The target is the sulfur carrier subunit of molybdopterin synthase from Chloroflexota, a small protein that supplies sulfur for making the molybdenum cofactor.

Target sequence: MTNTNPKELVEITIELFGQAQLITNQKEIKLKIPRIANVNDIAKPLADTYSDLVGPVIKQSGAELQSSYIANLNGVSFLSENSFELQDGDHILIFSSQAGG

The binder is a minibinder of 81 residues, and it starts from this sequence: DPKDRGYVAAFRDANITVTTPDGEKIEAKEAIIYRPEPGEELSAVLVIDPDDQKLVSSEGAKITVNGETYDVDKLHVEAIN

A model of the two together, with the target as the first chain:
Amino acid sequence: MTNTNPKELVEITIELFGQAQLITNQKEIKLKIPRIANVNDIAKPLADTYSDLVGPVIKQSGAELQSSYIANLNGVSFLSENSFELQDGDHILIFSSQAGG
Amino acid sequence: DPKDRGYVAAFRDANITVTTPDGEKIEAKEAIIYRPEPGEELSAVLVIDPDDQKLVSSEGAKITVNGETYDVDKLHVEAIN
Repeated sequence: MTNTNPKELVEITIELFGQAQLITNQKEIKLKIPRIANVNDIAKPLADTYSDLVGPVIKQSGAELQSSYIANLNGVSFLSENSFELQDGDHILIFSSQAGG
Repeated sequence: DPKDRGYVAAFRDANITVTTPDGEKIEAKEAIIYRPEPGEELSAVLVIDPDDQKLVSSEGAKITVNGETYDVDKLHVEAIN
């Protein structure tokens, strides 16, 4: 389907905690997203699949996490609005906290 | 080591005890212990029973899980059953 698209997709696991886990009834969700991505590339497919996340977890745009939510790559790097590189099998932890700053 | 991977240690399905500065002890269903920025004190996000929410504050606590105790400087609490 995307053979003419130069962007490579990788498969990652989204780990959900707290309210997000309750709403989706899922602890882990597998997604295929571009290797070079930002947080919105994660939020959008979640909102498309689990519309009840829009409001409490994802902004009304359907493509942005609420400002109280943090995404963390593999337990070692917090993800910002800037782009980042992913690999197949990466884990992204999504949880609610007050962001520093 | 959670301190070195240290931005995030996440626990669920474990015995998680939160000890408040006043000495109150409550049980958490989930705890995410993380360092918001390199060099900053630890924070935690807790999922607790709604009945216990008034026993915790944002000011910090000791969190004990799997025999290890974390001193966290700031708490964020979700009250979910």

The site on the target is a face of strands bearing Phe17, Ile70, Phe78 and Phe95. Around it lie Gly18, Gln19, Leu22 and Lys27, along with the polar stretch from Ser96 to Gln98. All the structures and outcomes here come from a structural model, so they are plausible but untested predictions.

Trial 1. Claim: the R12K+R35L variant and the starting design bind the target about equally. True or false?

Prediction: False; the variant binds worse. The binder's Arg12, in a loop, hydrogen-bonds to the backbone of the target's Leu16 and rests against Phe17 and Lys27. Strand residue Arg35 only grazes the target's Phe78. Lysine keeps the charge but lacks arginine's flat, many-donor tip, which may matter here. The variant has no reliable placement on the target, however, and either edit could be responsible.

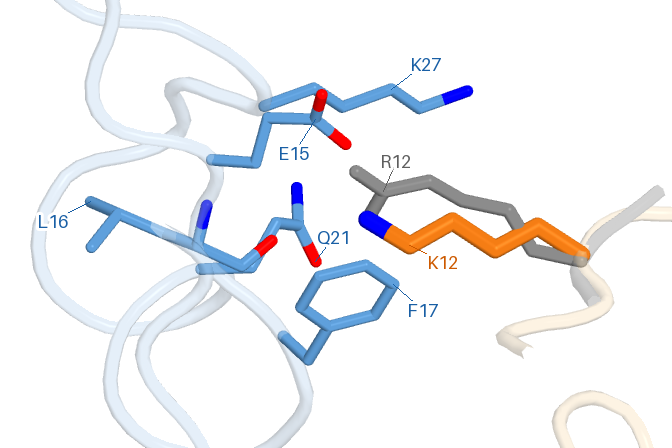
R12K, with the variant laid onto the earlier design's pose, shows the old side chain in gray, the new one in orange, and target residues including Leu16, Phe17 and Lys27 in blue. Dashes in these pictures mark polar contacts in a single prediction; only those that persist from model to model count as bonds in the text.

Trial 2. Is the A10G+I32R+E78D variant predicted to be the better binder?

Prediction: No, predicted worse. On the binder's strands, Ala10 touches the target's Phe17, Ile32 lies against Phe17 and Phe95, and Glu78 hydrogen-bonds to the backbone of Gln19. Glycine removes a methyl group, arginine brings charge to an oily patch, and aspartate shortens the reach toward Gln19. Any of these could explain why the model cannot settle on a binding position.

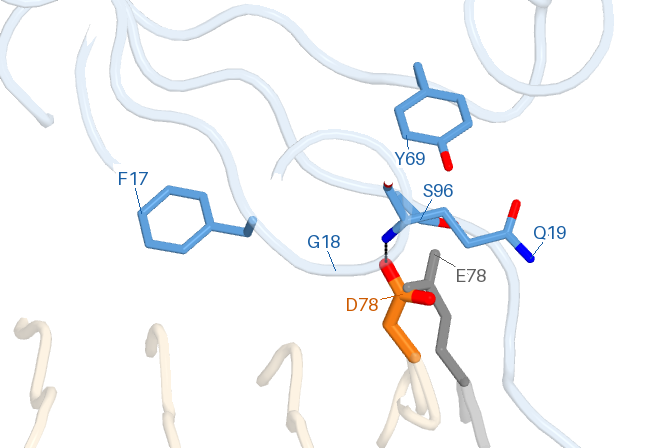
E78D is shown with the target's Gly18, Gln19 and Ser96.

Trial 3. Does R5D+D13K+Y34P give better affinity than the best design so far?

Prediction: No, poorer affinity. The binder's Arg5 merely brushes the target's Val76, but loop residue Asp13 forms a salt bridge with Lys27, and Tyr34 covers Ile70, Phe78, Phe95 and Ser97. Lysine at 13 would face a like charge, while proline at 34 removes a broad ring and may distort its strand. No dependable complex emerges to separate these effects.

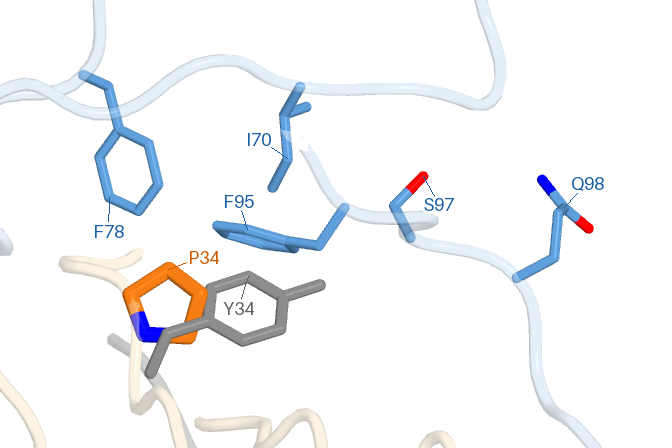
Y34P is shown with the target's Ile70, Phe78, Phe95 and Ser97.

Trial 4. In short, what is the expected effect of I32Q+Y34S+E78D on binding?

Prediction: Expected to diminish binding. The binder's Ile32 and Tyr34 meet the target's hydrophobic face side by side, both touching Phe95. Polar glutamine and small serine probably cover it poorly, and the acid at binder position 78 is shortened as well. The variant's placement is uncertain, so this reasoning rests on the old contacts.

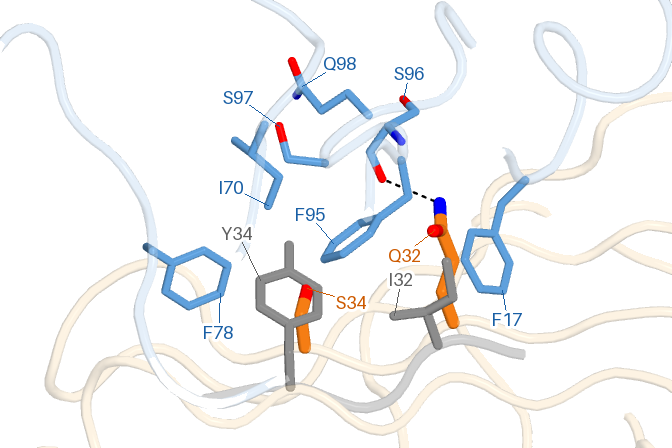
Y34S and I32Q are shown with the target's Phe17, Ile70, Phe78 and Phe95.

Trial 5. With V8I+R12K, is binding to the target tightened or loosened?

Prediction: Loosened, by the look of it. The binder's Val8, on its first strand, nestles among the target's Asn72, Gly75, Phe78 and Phe95, where an extra carbon might crowd the fit. Lysine at 12 has now appeared in two variants without a credible docking position. That casts suspicion on it, although it has a companion edit each time.

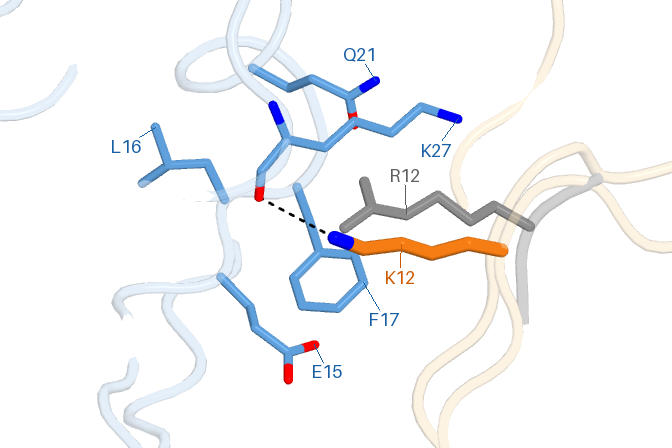
R12K is shown with the target's Glu15, Leu16, Phe17 and Lys27.

Trial 6. Does the I32V+V45L variant show enhanced affinity over the best design so far?

Prediction: Yes, greatly enhanced, and both edits are carried forward. The binder's Val32 keeps isoleucine's contacts with the target's Phe17 and Phe95. On another strand, Val45 sits against Phe95 and Ser96, whereas Leu45 only skims those two and Phe17. Meanwhile the binder's unchanged Arg12 gains a salt bridge with the target's Glu15 and a hydrogen bond to the backbone of Lys27. Reshaping these hydrophobic side chains may let the whole binder seat better, though neither edit can claim the gain alone.

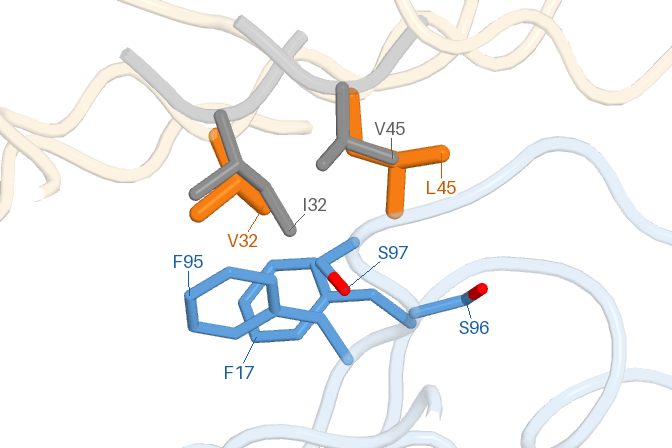
I32V and V45L are shown with the target's Phe17, Phe95, Ser96 and Ser97.

Trial 7. Claim: the G6P+H76N variant and the best design so far bind about equally. True or false?

Prediction: False; the variant binds better, and both edits stay. In a binder loop, Gly6 makes a backbone hydrogen bond to the target's Asn72; Pro6 trades it for contact with Phe78 and may stiffen the loop. The binder's strand residue His76 hydrogen-bonds to the backbone of the target's Ser97 and leans on Ser97 and Gln98. Asn76 preserves all this and adds hydrogen bonds to both the backbone and the side chain of Ser96. A compact amide, able to donate and accept, seems well matched to this polar stretch, but the proline may share the credit.

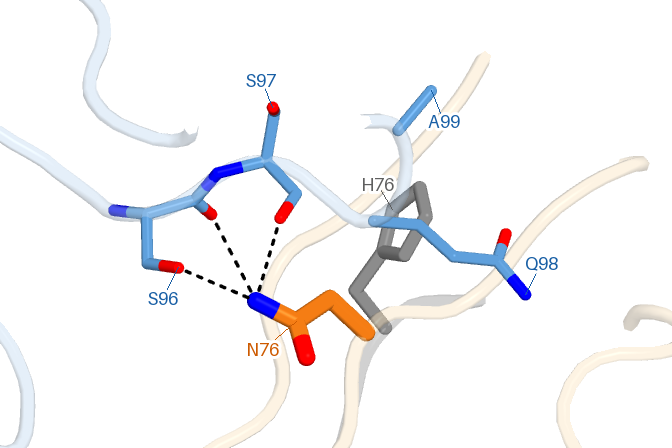
H76N is shown with the target's Ser96, Ser97 and Gln98.

Trial 8. Is Y7F+P21K predicted to make a better binder than the best design so far?

Prediction: No, predicted worse. On the binder's first strand, tyrosine and phenylalanine at 7 both make only glancing contact with the target's Gly75 and Phe78. Loop position 21 has no lasting contact with the target as either proline or lysine. The contacts do not explain this loss.

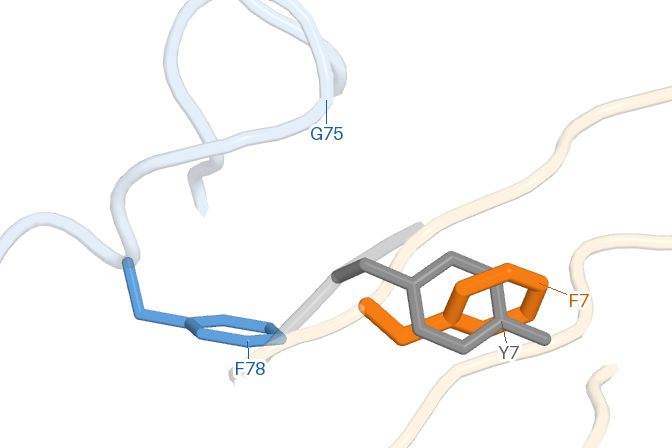
Y7F is shown with the target's Gly75 and Phe78.

Trial 9. Does E78K+I80F improve on the affinity of the best design so far?

Prediction: No, much poorer affinity. The binder's Glu78 lies against the target's Gln19 and hydrogen-bonds to its backbone, while Ile80, along the same strand, touches Gly18, Gln19 and Leu22. Lysine cannot accept a hydrogen bond as glutamate does, and phenylalanine may be too bulky at 80. The model no longer places the binder with any certainty.

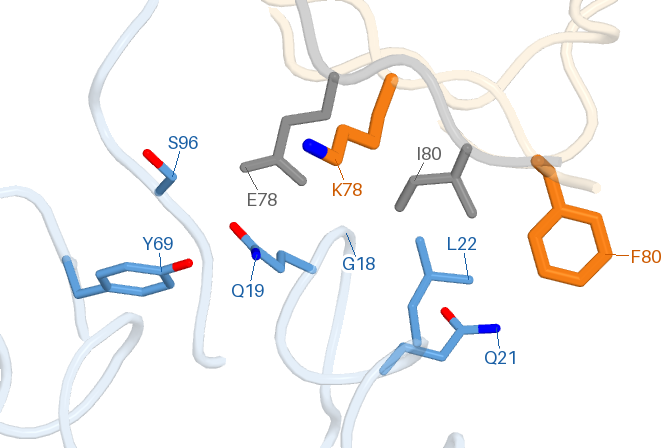
E78K and I80F are shown with the target's Gly18, Gln19 and Leu22.

Trial 10. Briefly, what should we expect P6N+D13G to do to binding?

Prediction: Expected to diminish binding. The binder's Asn6 still meets the target's Phe78, as proline does. Gly13, however, gives up the salt bridge with the target's Lys27, and the binder's Val8 loses touch with Phe95. The missing charge pair is a plausible cause, as is greater flexibility in both loops.

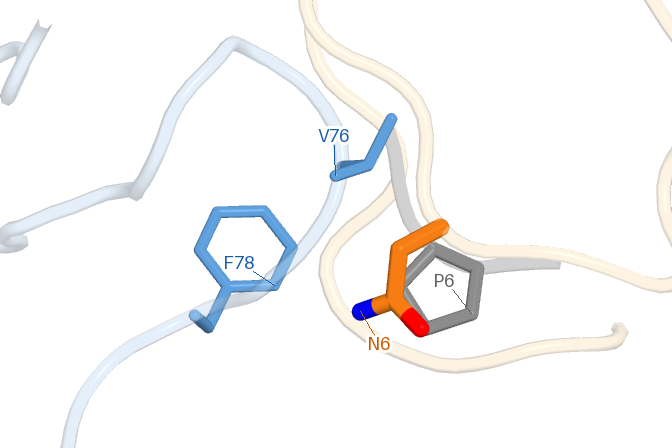
P6N is shown with the target's Val76 and Phe78.

Trial 11. Does S58H+E78Q tighten or loosen binding?

Prediction: Loosened considerably, it appears. The binder's loop residue Ser58 grazes the target's Gln98, while His58 makes no steady contact. Gln78 retains the hydrogen bond to the backbone of the target's Gln19 but no longer nestles against that residue. Elsewhere, the binder's Val8 and Glu30 lose contact with Phe95 and Phe17, respectively. Keeping a hydrogen bond is evidently not enough. Glutamate's charge and length together may matter at 78, though the histidine could also be at fault.

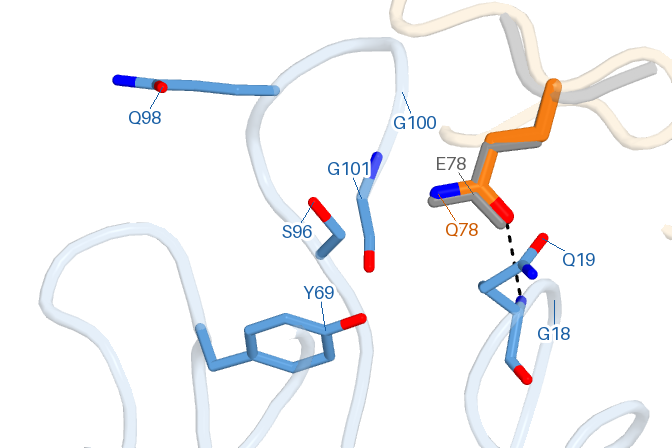
E78Q is shown with the target's Gly18, Gln19 and Ser96.

Trial 12. Does Y34R+P36A show enhanced affinity over the best design so far?

Prediction: No, greatly diminished, and the binding position becomes uncertain. The binder's Tyr34 spans the target's Ile70, Phe78 and Phe95, whereas Pro36, in the following loop, hardly reaches Phe78. Exchanging an aromatic ring for a charged chain on this hydrophobic surface is the likelier cause, consistent with the proline and serine variants at 34.

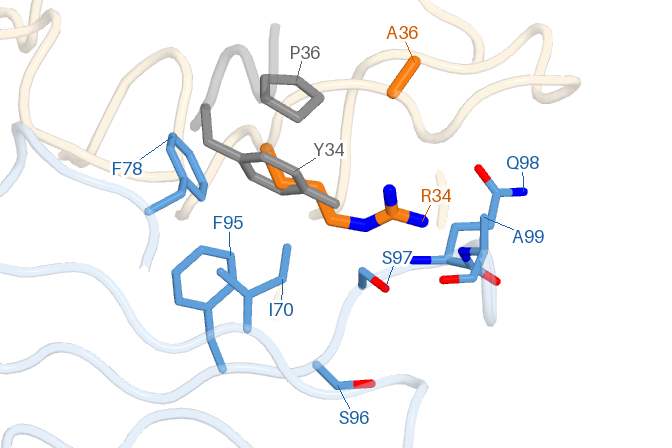
Y34R and P36A, with the variant laid onto the earlier design's pose, are shown with the target's Ile70, Phe78 and Phe95.

Trial 13. Claim: Y7W+P36Q+I80V binds about as well as the best design so far. True or false?

Prediction: False; the variant binds better, and all three edits are kept. The binder's Trp7, like tyrosine, only brushes the target's Gly75 and Phe78. Gln36 lies properly against Phe78, which proline scarcely reaches. Val80 keeps isoleucine's contact with Leu22 but lets go of Gly18 and Gln19, and the binder's Val47 now meets Gly18. Longer reach at 36 and less bulk at 80 may improve the fit, but their shares are unknown.

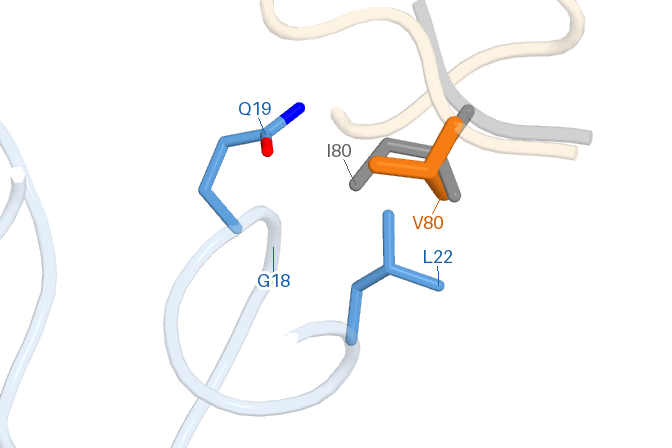
I80V is shown with the target's Gly18, Gln19 and Leu22.

Trial 14. Is the W7F+R12L+Y34Q variant predicted to bind better than the best design so far?

Prediction: No, predicted far worse, with no trustworthy complex. Leucine cannot reproduce the binder's Arg12 salt bridge to the target's Glu15, or its hydrogen bonds to the backbones of Leu16 and Lys27. Glutamine at 34 takes the ring away from Ile70, Phe78 and Phe95. These losses seem sufficient, though shrinking the lightly engaged Trp7 may add to them.

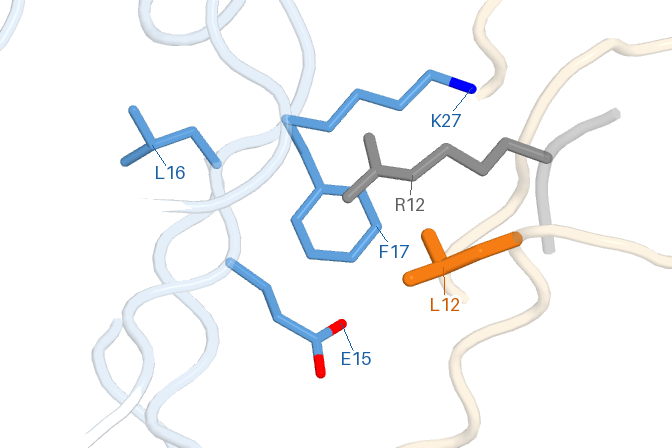
R12L is shown with the target's Glu15, Leu16, Phe17 and Lys27.

Trial 15. Does W7F+Q36P give better affinity than the best design so far?

Prediction: No, much poorer affinity. The binder's Phe7 skims the target's Gly75 and Phe78 just as tryptophan does, but Pro36 loses glutamine's hold on Phe78. The binder's Val47 also leaves Gly18, and new contacts from Asn76 to the target's Ala99 and the backbone of Gln98 do not compensate. This suggests a role for Gln36, yet proline served there in earlier best designs. Phenylalanine at 7 recurs in weaker variants and may matter for reasons the contacts do not show.

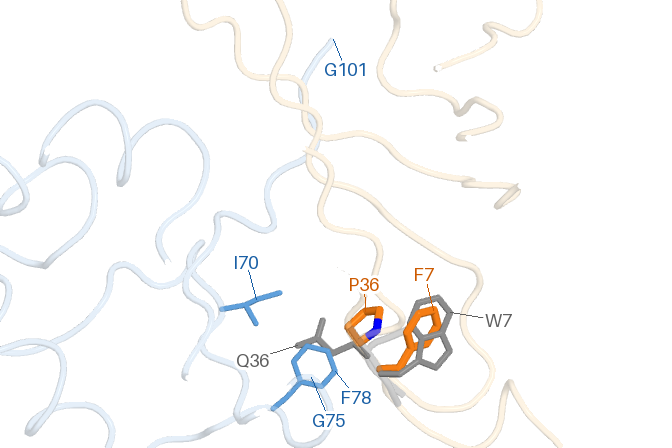
Q36P and W7F are shown with the target's Ile70, Gly75 and Phe78.

Trial 16. What is the expected effect of P21K+L75V on binding?

Prediction: Expected to have essentially no effect, so the best design so far stands. Binder position 21 remains without steady target contact, and strand position 75 just grazes the target's Gln98 as either leucine or valine. The binder's Val80 picks up contact with Gly18, to no clear benefit. Tolerance of P21K here hints that Y7F drove the loss in trial 8, although the surrounding sequence differs.

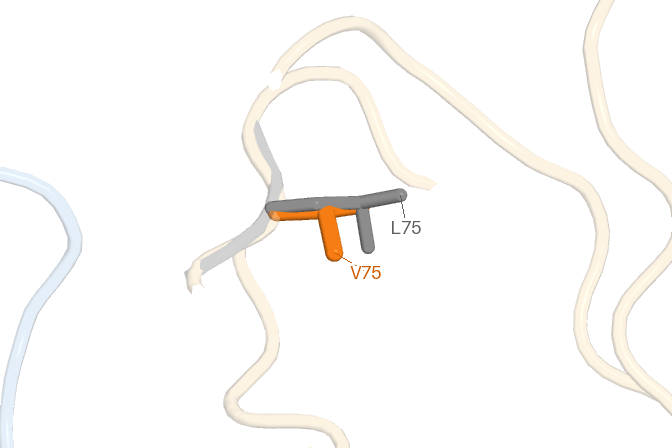
L75V is shown, with no target residue close enough to be drawn.

The best design overall comes from trial 13 and carries G6P+Y7W+I32V+P36Q+V45L+H76N+I80V. It is predicted to bind far better than the start, with a confidently modelled interface.

Final sequence: DPKDRPWVAAFRDANITVTTPDGEKIEAKEAVIYRQEPGEELSALLVIDPDDQKLVSSEGAKITVNGETYDVDKLNVEAVN

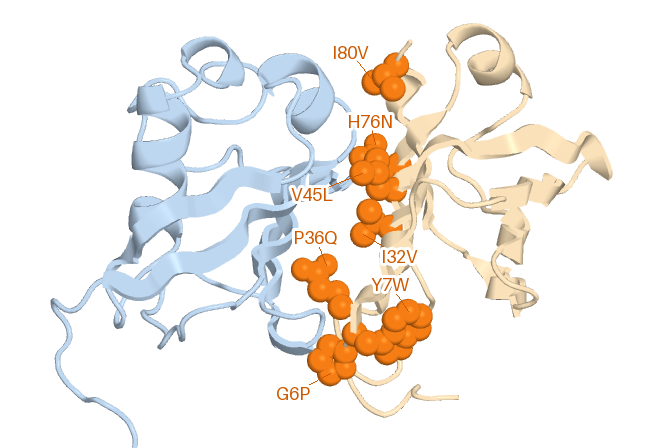
The whole final complex is shown with the target in pale blue, the binder in pale orange, and side chains that differ from the start as orange spheres.

What, then, does this target want? Since the edits come in groups, the lessons for single positions are inferences. The predictions favor a close-fitting hydrophobic center, with the binder's small Val8, Ala10 and Val32 and its aromatic Tyr34 covering the target's Phe17, Ile70, Phe78 and Phe95. Leu45, which arrives with Val32, belongs to that combination. At the edges they favor Pro6 and Gln36 against the target's Phe78, tryptophan at 7, and a compact Val80 against Leu22.

Around that center, the predictions favor specific polar partners: the binder's Arg12 for the target's Glu15 and nearby backbone, Asp13 for Lys27, Glu30 for the backbone of Gly18, Asn76 for Ser96 and Ser97, and Glu78 for Gln19 and Ser96. They argue against polar or charged side chains at binder position 32, losing the ring at 34, phenylalanine at 7 or 80, and removing the acid at 13. They also discourage replacing Arg12 or Glu78, even with close chemical relatives.